# Tuning a minibinder against a peptidase S12 domain

Our target was a peptidase S12 Pab87-related C-terminal domain-containing protein from Paraburkholderia phenazinium, possibly just one domain of it. The site spanned several strands, their neighboring loops and the start of the chain, mixing hydrophobic and polar side chains.

Here is the target: MPPLRHETPLDPAVLVAYVGHYELRPGVVMMITLQNNQLYAQLTGQNRFPVHPEGERCFFYTIIDAQIIFDVEANGEASWLTHHQNGLDHRAPRIEA

And here is the starting binder, a helical protein of 94 residues: MEEFEEVIEELAEGGFSIDAFIAVLEAFAKSLEEEEDEEEREEILRYFSKFLNILYREYPEYFERIFEYFKENTKNESQSQLAALFSFNIDLLQ

Modelled complex:
Amino acid sequence: MPPLRHETPLDPAVLVAYVGHYELRPGVVMMITLQNNQLYAQLTGQNRFPVHPEGERCFFYTIIDAQIIFDVEANGEASWLTHHQNGLDHRAPRIEA
Amino acid sequence: MEEFEEVIEELAEGGFSIDAFIAVLEAFAKSLEEEEDEEEREEILRYFSKFLNILYREYPEYFERIFEYFKENTKNESQSQLAALFSFNIDLLQ
């Protein structure tokens, strides 16, 4: 059985800071959205998947073996998303949609 | 589920043909089609994601063939879920 990660609850107000669009590469954007205090990750033209906090800035999927880590600037806004999967990191700067 | 775990361990060692990979894909699809319990369906999908990581790591030459497989074999919701996971993982790993 694949290992399960454990959720660490966060203040819902923190989640809003992560909402936005993050460019992994030209034409491939990770859209982070918030609905009912649940963050979702969605790639361009694909289905969305829920992500769960395992730390203040670190999130995991339940059915995808990967994690998302956000970089937050001094002004409280997220600036980068790092997608960690299979021992590899892919960094995506926040962009304007 | 124990059978998927054993197959995944064997695949991780390398040396399997594309036909063997397709057979495993079909087993995932059949298992998911037959399972109505959401928690058990999620477990199947977690094993499938581990299978995709092995595909990327040990069998990258099979990516295009697996991609074409899903283009031809997405006829029901279970197959659509597997195809969605494949597309998501491939875009992130490439």
């Amino acid at each position: 059985m694949p290992p399960l990660r454990h959720e660490t609850p966060l203040d819902p107000a923190v989640l809003v800071a992560y909402v936005g669009h993050y460019e992994l590469r030209p034409g491939v954007v990770m859209m982070i959205t918030l609905q009912n205090n649940q963050l979702y990750a969605q790639l361009t033209g694909q289905n969305r998947f829920p992500v769960h906090p395992e730390g203040e800035r670190c999130f995991f999927y339940t059915i995808i073996d990967a994690q998302i880590i956000f970089d937050v600037e001094a002004n409280g806004e997220a600036s980068w998303l790092t997608h960690h999967q299979n021992g590899l990191d892919h960094r995506a700067p926040r962009i304007e949609a | 589920m124990e059978e998927f775990e054993e197959v995944i361990e064997e695949l991780a060692e390398g040396g399997f043909s594309i036909d063997a990979f397709i057979a495993v894909l079909e087993a995932f699809a059949k298992s998911l089609e037959e399972e109505e319990d959401e928690e058990e369906r999620e477990e199947i999908l977690r094993y499938f994601s581990k299978f995709l990581n092995i595909l990327y790591r040990e069998y990258p030459e099979y990516f295009e063939r697996i991609f074409e497989y899903f283009k031809e074999n997405t006829k029901n919701e279970s197959q659509s879920q597997l195809a969605a996971l494949f597309s998501f993982n491939i875009d992130l790993l490439q």

Nothing was measured in a lab: every structure and every outcome came from computation.

Let's get our bearings. The binder's third helix lay against the target's N-terminus and the loop from Thr62 to Asp65. Its fifth helix reached onto the strands, around target Leu43, Phe49 and His83. Each round mutated the baseline, meaning the best design so far, and was compared with it.

## 1. L45I + Y56F + N89D + D91Q

On the binder, Leu45 rested on target Ile63, Tyr56 grazed Asn86 and Leu88, and Asn89 hydrogen-bonded to Gln85. Binder Asp91 bonded to target Gln46 and held Arg25 through a salt bridge and a backbone hydrogen bond.

The variant ranked far worse and was dropped. With no reliable pose to inspect, we couldn't single out a culprit.

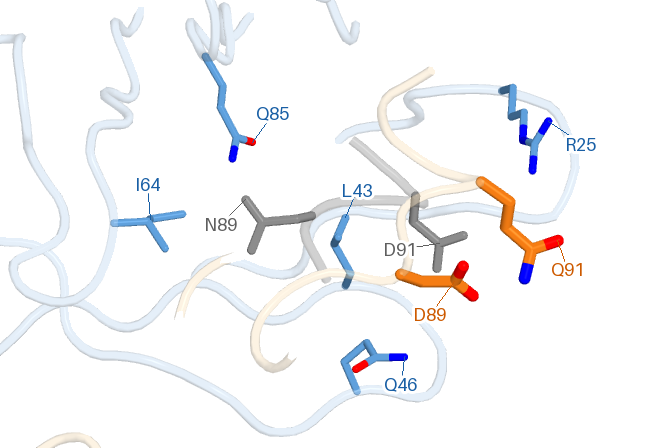
D91Q and N89D near target Arg25, Gln46 and Gln85, with old side chains gray, new ones orange and target residues blue. These views use one predicted model apiece and draw its polar contacts as dashes; the discussion ignores those that don't recur across predictions.

## 2. L93I

Binder Leu93 leaned on target Gln85. Swapping it for its isomer was strongly disfavored by the calculation, and the binder's placement became uncertain. Isoleucine branches closer to the backbone, which may have suited this helix end poorly. We kept leucine.

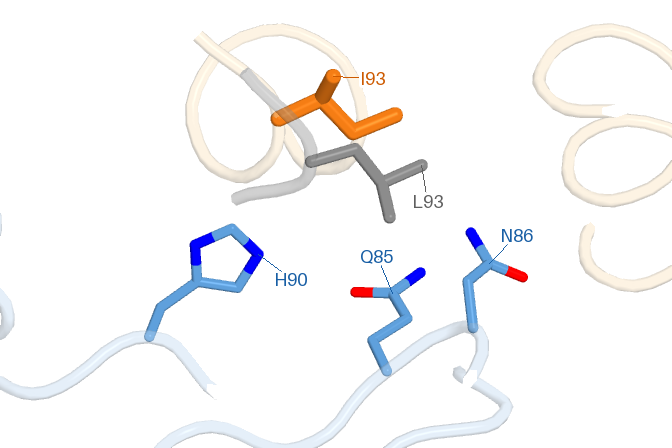
L93I beside target Gln85, Asn86 and His90.

## 3. N53S + R57Q + L85W + L93F

Binder Asn53 hydrogen-bonded to target Asp65 and Gln85 and touched Asn86, which Arg57 only brushed. Binder Leu85 nestled against target Phe49, Ile63 and Ile64, and Leu93 against Gln85.

Predicted affinity fell sharply, and no trustworthy complex emerged. Crowding by the larger rings or loss of the asparagine's bonds could have been responsible. The baseline stood.

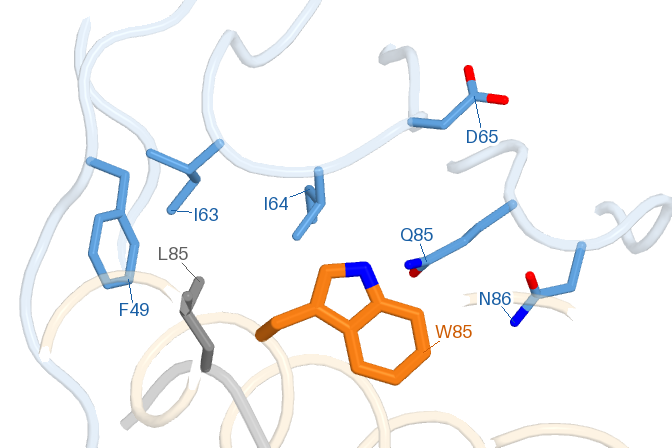
L85W near target Phe49, Ile63 and Ile64.

## 4. Y56K

Binder Tyr56 sat at the rim, just reaching target Asn86 and Leu88. Lysine there ranked far worse, left the pose unresolved and was discarded. Such faint contacts hardly explained the drop; perhaps the tyrosine supported the binder's own fold.

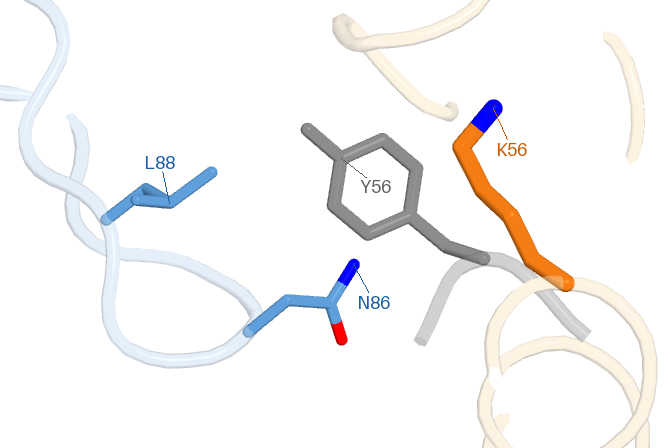
Y56K next to target Asn86 and Leu88.

## 5. S49V + Y56N + L85V

Binder Ser49 hydrogen-bonded to the backbone of target Ile63. Tyr56 made its marginal contacts with target Asn86 and Leu88, and binder Leu85 covered target Phe49, Ile63 and Ile64.

This set was computed to be highly unfavorable, with no dependable pose, and we left it behind. Valine lacks serine's hydroxyl and leucine's reach, but changing Tyr56 might have been enough by itself.

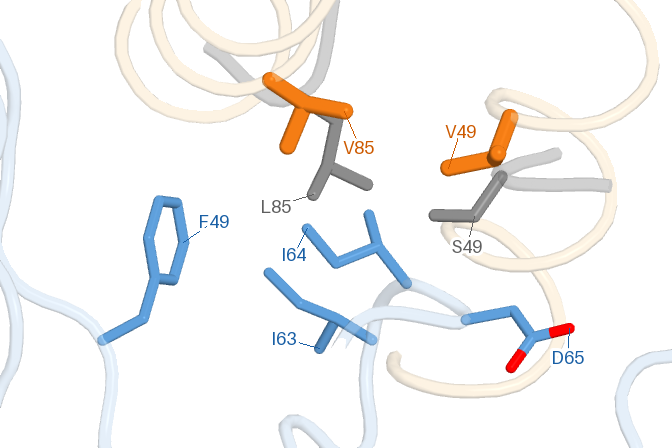
L85V and S49V facing target Phe49, Ile63, Ile64 and Asp65.

## 6. R57W

Binder Arg57 made only glancing contact with target Asn86. With tryptophan, the modelled interaction got much weaker and the docking uncertain, so arginine stayed. Again, the contacts offered little explanation. Taken together, these rounds suggested that the starting pose was only marginally supported, so we should be wary of reading specific chemistry into each loss.

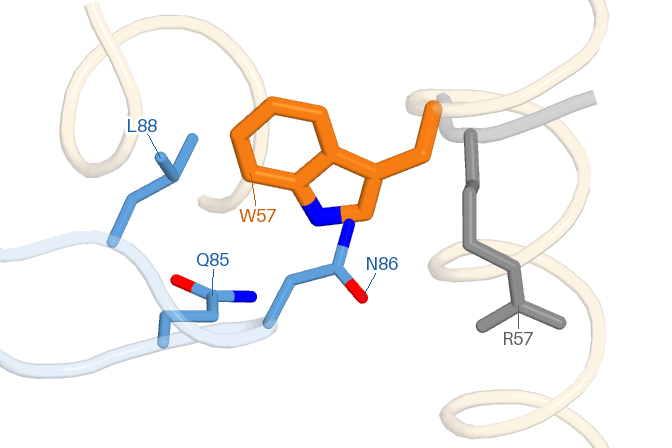
R57W overlaid on the baseline's pose, near target Gln85, Asn86 and Leu88.

## 7. D91T

Recall that binder Asp91 had a salt bridge and a backbone hydrogen bond to target Arg25, plus a hydrogen bond to Gln46.

Threonine ranked better and entered the baseline. The salt bridge went, but the hydrogen bonds remained, and Thr91 now touched target Leu43. Its methyl group probably supplied that packing while its hydroxyl served the polar neighbor, a combination apparently worth more than an exposed charge pair.

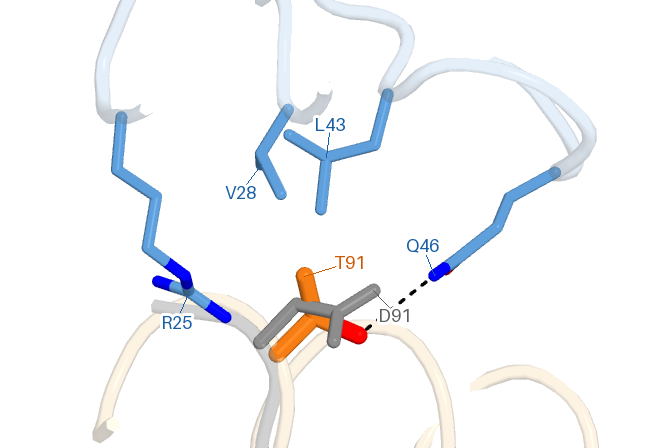
D91T among target Arg25, Val28, Leu43 and Gln46.

## 8. R46L

Binder Arg46 lay across target Leu4 and Ile63, without a salt bridge.

Predicted affinity increased, and we carried the mutation forward. Leu46 met target Pro2, Ile63, Ile64 and Asp65. Nearby, binder Ser49 moved its hydrogen bond from the backbone of target Ile63 to that of Asp65, and binder Leu92 gained contact with target Met30. A compact hydrocarbon likely fitted this greasy patch better than a long, charged side chain.

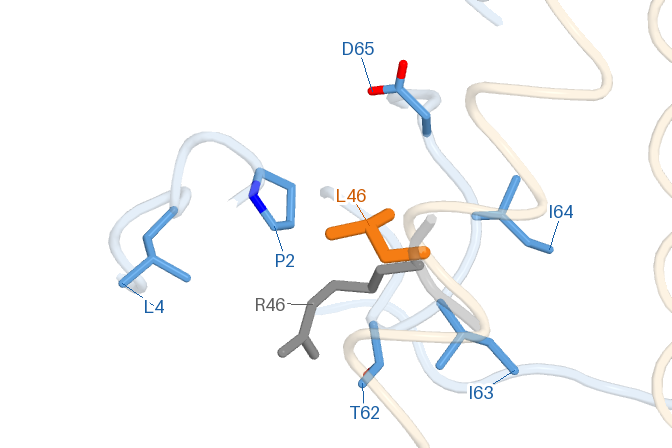
R46L against target Pro2, Leu4 and the Thr62 to Asp65 loop.

## 9. E5A + L45D + K50F

Binder Glu5 touched target Met1 and bonded to its backbone, while Leu45 rested on Ile63. Binder Lys50 contacted target Pro2 and formed a salt bridge with Asp65.

The calculation strongly disfavored the combination and gave no convincing pose. Placing a charge against Ile63 or removing Asp65's partner could each have been costly. None of these mutations was kept.

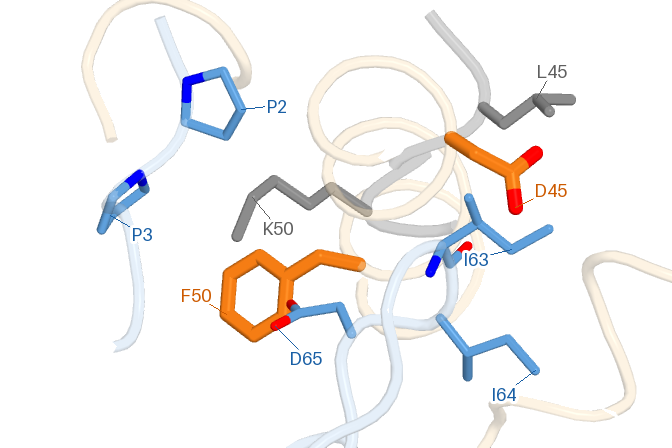
L45D and K50F overlaid on the baseline's pose, near target Pro2, Ile63 and Asp65.

## 10. K50R + Y59S + N89T + L92I

Binder Lys50 contacted target Pro2 and paired with Asp65, Tyr59 had no lasting target contact, and Asn89 bonded to Gln85. Binder Leu92 lay on target Met30, Leu43 and His83, with a backbone hydrogen bond to His90.

The modelled interaction got stronger, giving us a new baseline. Arg50 and Thr89 preserved their predecessors' contacts, and Ser59 stayed off the target. Ile92 gave up target Met30 but added packing on Gln85 and His90. Binder Phe88 picked up target Met30 and His83, and Ser87 gained a backbone bond to Gln46, while binder Glu5 and Tyr47 lost their bonds to target Met1. Closer seating on the strands may have helped, though no single mutation could be credited.

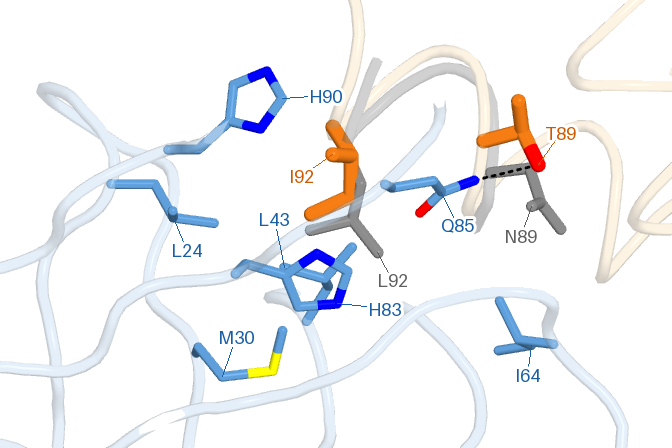
L92I and N89T near target Met30, Leu43, His83, Gln85 and His90.

## 11. S87N

Binder Ser87 held target Gln46 through a backbone hydrogen bond. Asparagine ranked about the same, so serine stayed. Asn87 kept the bond and added some packing on Gln46, which apparently counted for little.

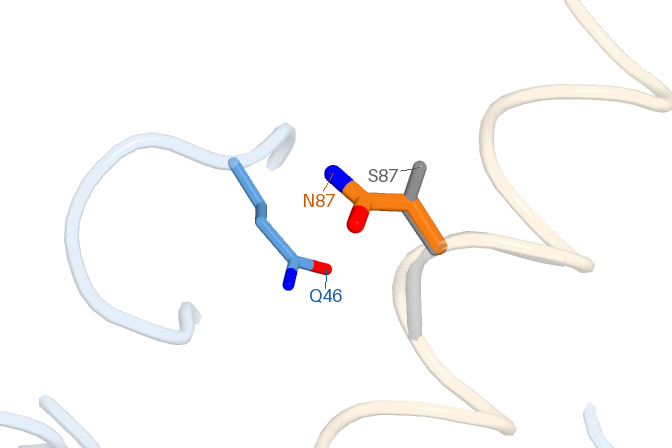
S87N beside target Gln46.

## 12. I8V + E43M + S87K

Binder Ile8 had no persistent target contact, Glu43 touched target Met1, and Ser87 had its bond to Gln46.

Predicted affinity was essentially unchanged, and the baseline remained. Val8 stayed clear of the target, Met43 shifted to target Pro2, and Lys87 lay against Gln46 without the backbone bond. These positions seemed tolerant, although opposing effects could have cancelled.

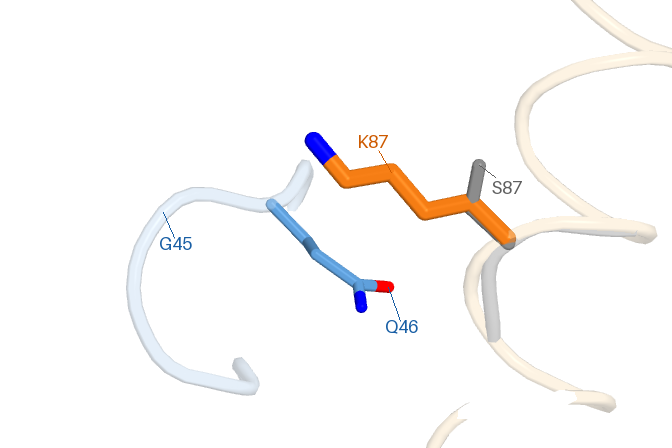
S87K near target Gly45 and Gln46.

## 13. S49T

Binder Ser49 now sat against target Ile64 and hydrogen-bonded to the backbone of Asp65. Adding a methyl group was computed to be unfavorable, and we kept serine. Thr49 made the same contacts, so they didn't explain the loss. Space may have been tight, or threonine's lower helix propensity may have mattered.

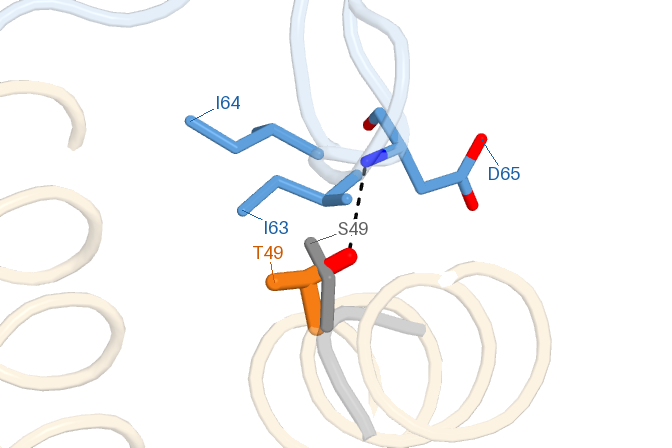
S49T against target Ile63, Ile64 and Asp65.

## 14. L45A + A84M + F88Y

Binder Leu45 touched target Ile63, and Ala84 skimmed Gln46 and Asn47. Binder Phe88 was surrounded by target Met30, Leu43, Phe49, Tyr61, Ile64 and His83, with a backbone bond to Gln46.

This variant ranked worse and was set aside. Ala45 still touched target Ile63, and Met84 reached Asn47. Tyr88 gained hydrogen bonds to target Tyr61 and His83 but lost Met30 and the Gln46 bond. The new bonds may not have repaid burying a hydroxyl, though trimming Leu45 could also have hurt.

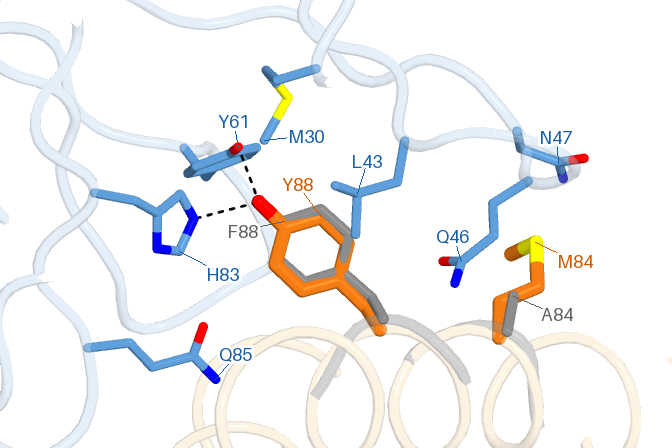
F88Y and A84M among target Met30, Leu43, Gln46, Asn47, Tyr61 and His83.

## 15. E5K + V7I + L25T

In this baseline, none of binder Glu5, Val7 or Leu25 touched the target consistently.

The calculation favored the trio, and all were adopted. Lys5 lay against target Met1, while Ile7 and Thr25 remained off the interface. That small addition was a thin explanation; the binder's internal packing or overall charge may also have contributed.

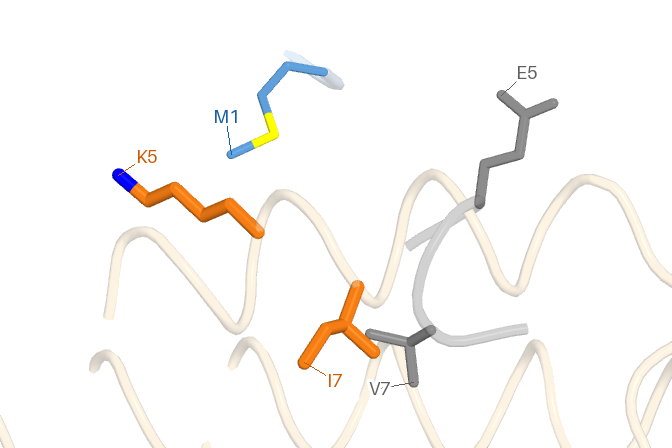
E5K and V7I with target Met1, the earlier binder overlaid on the variant's pose.

## 16. L46Y + N53T + T91Q

Binder Leu46 covered target Ile63, Ile64 and Asp65. Binder Asn53 was hydrogen-bonded to target Asp65, Gln85 and Asn86. Binder Thr91 bonded to target Arg25 and Gln46 and touched Leu43.

Predicted affinity decreased, so we retained the baseline. Tyr46 reached further, to target Pro2 and Pro3, but Thr53 merely touched Asn86. Gln91 added target Val28 and lost the Gln46 bond. Elsewhere, binder Lys5 left target Met1, and Ile92 stopped packing on His90. The missing hydrogen bonds plausibly outweighed the extra surface covered.

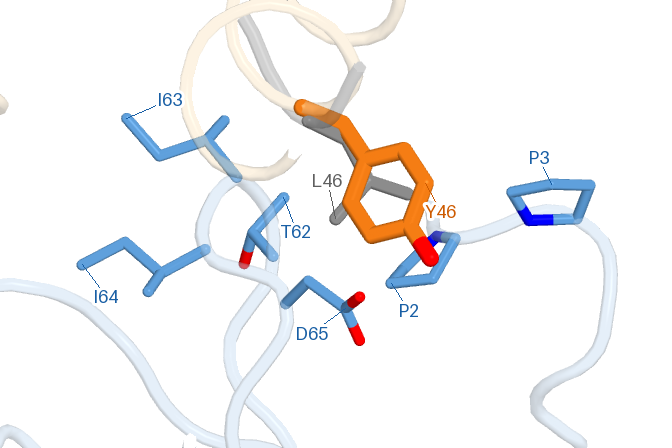
L46Y near target Pro2, Pro3 and the Thr62 to Asp65 loop.

## 17. S87N + T91D + L93N

Binder Ser87 bonded to target Gln46, Thr91 engaged Arg25, Leu43 and Gln46, and Leu93 rested on Gln85 and Asn86.

The modelled interaction got weaker, and the variant was dropped. Asn87 behaved as before. Asp91 lost target Leu43 without recovering the salt bridge, and Asn93 only grazed target Leu88 and His90. Binder Ile92 also lost its contact with target Gln85 and its backbone bond to His90. Since S87N alone had been neutral, the changes at 91 and 93 were the likelier causes.

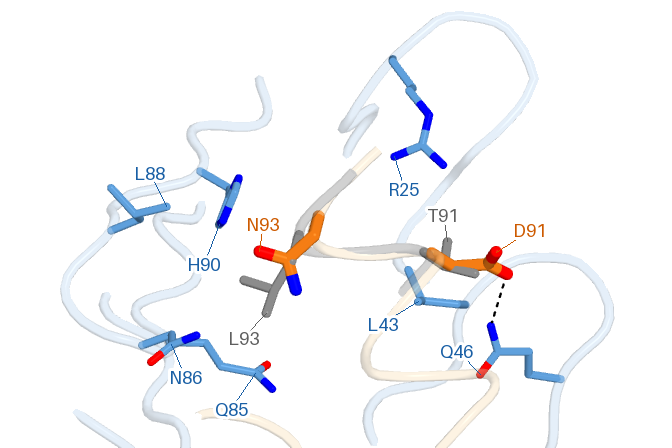
T91D and L93N near target Arg25, Leu43, Gln46, Gln85, Asn86 and His90.

## What the predictions favored

The best design came from round 15 and carried E5K + V7I + L25T + R46L + K50R + Y59S + N89T + D91T + L92I. It ranked far better than the start, with a confidently predicted interface.

Here is its sequence: MEEFKEIIEELAEGGFSIDAFIAVTEAFAKSLEEEEDEEEREEILLYFSRFLNILYRESPEYFERIFEYFKENTKNESQSQLAALFSFTITILQ

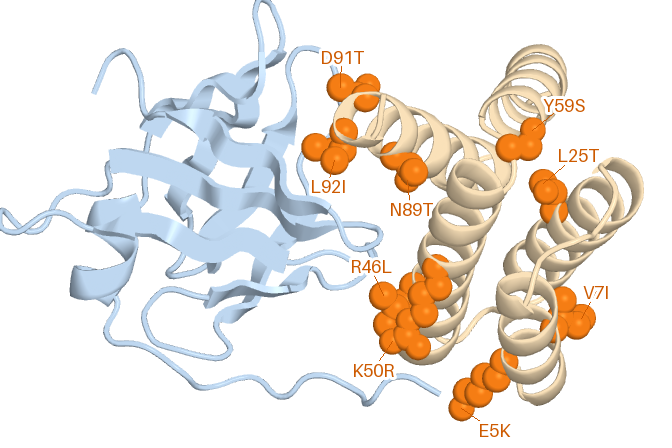
The final complex, with the target pale blue, the binder pale orange and side chains that differ from the start as orange spheres.

So what did this target want? On the strands, the predictions favored a hydrophobic core: binder Phe88 in the pocket around target Leu43, Phe49 and Tyr61, flanked by Leu85 and Ile92, with Leu93 over target Gln85. Binder position 91 did best with threonine, which could both touch target Leu43 and bond to Gln46.

Along the target's loop, they favored leucines at binder positions 45 and 46 against Ile63, and a small serine at 49 bonding to the backbone. A positive side chain at binder position 50 paired with target Asp65, and binder Asn53 linked that loop to Gln85 and Asn86. Position 87 appeared flexible in what it accepted.

The clearest things to avoid were aspartate at binder position 91, arginine at 46 and threonine at 49. Replacing Tyr56, Arg57 or Leu93 was also disfavored, though mostly in the fragile starting design. Making the hydrophobic anchors polar, or removing Asn53 or the charge at 50, looked risky, but those changes were only tested alongside others.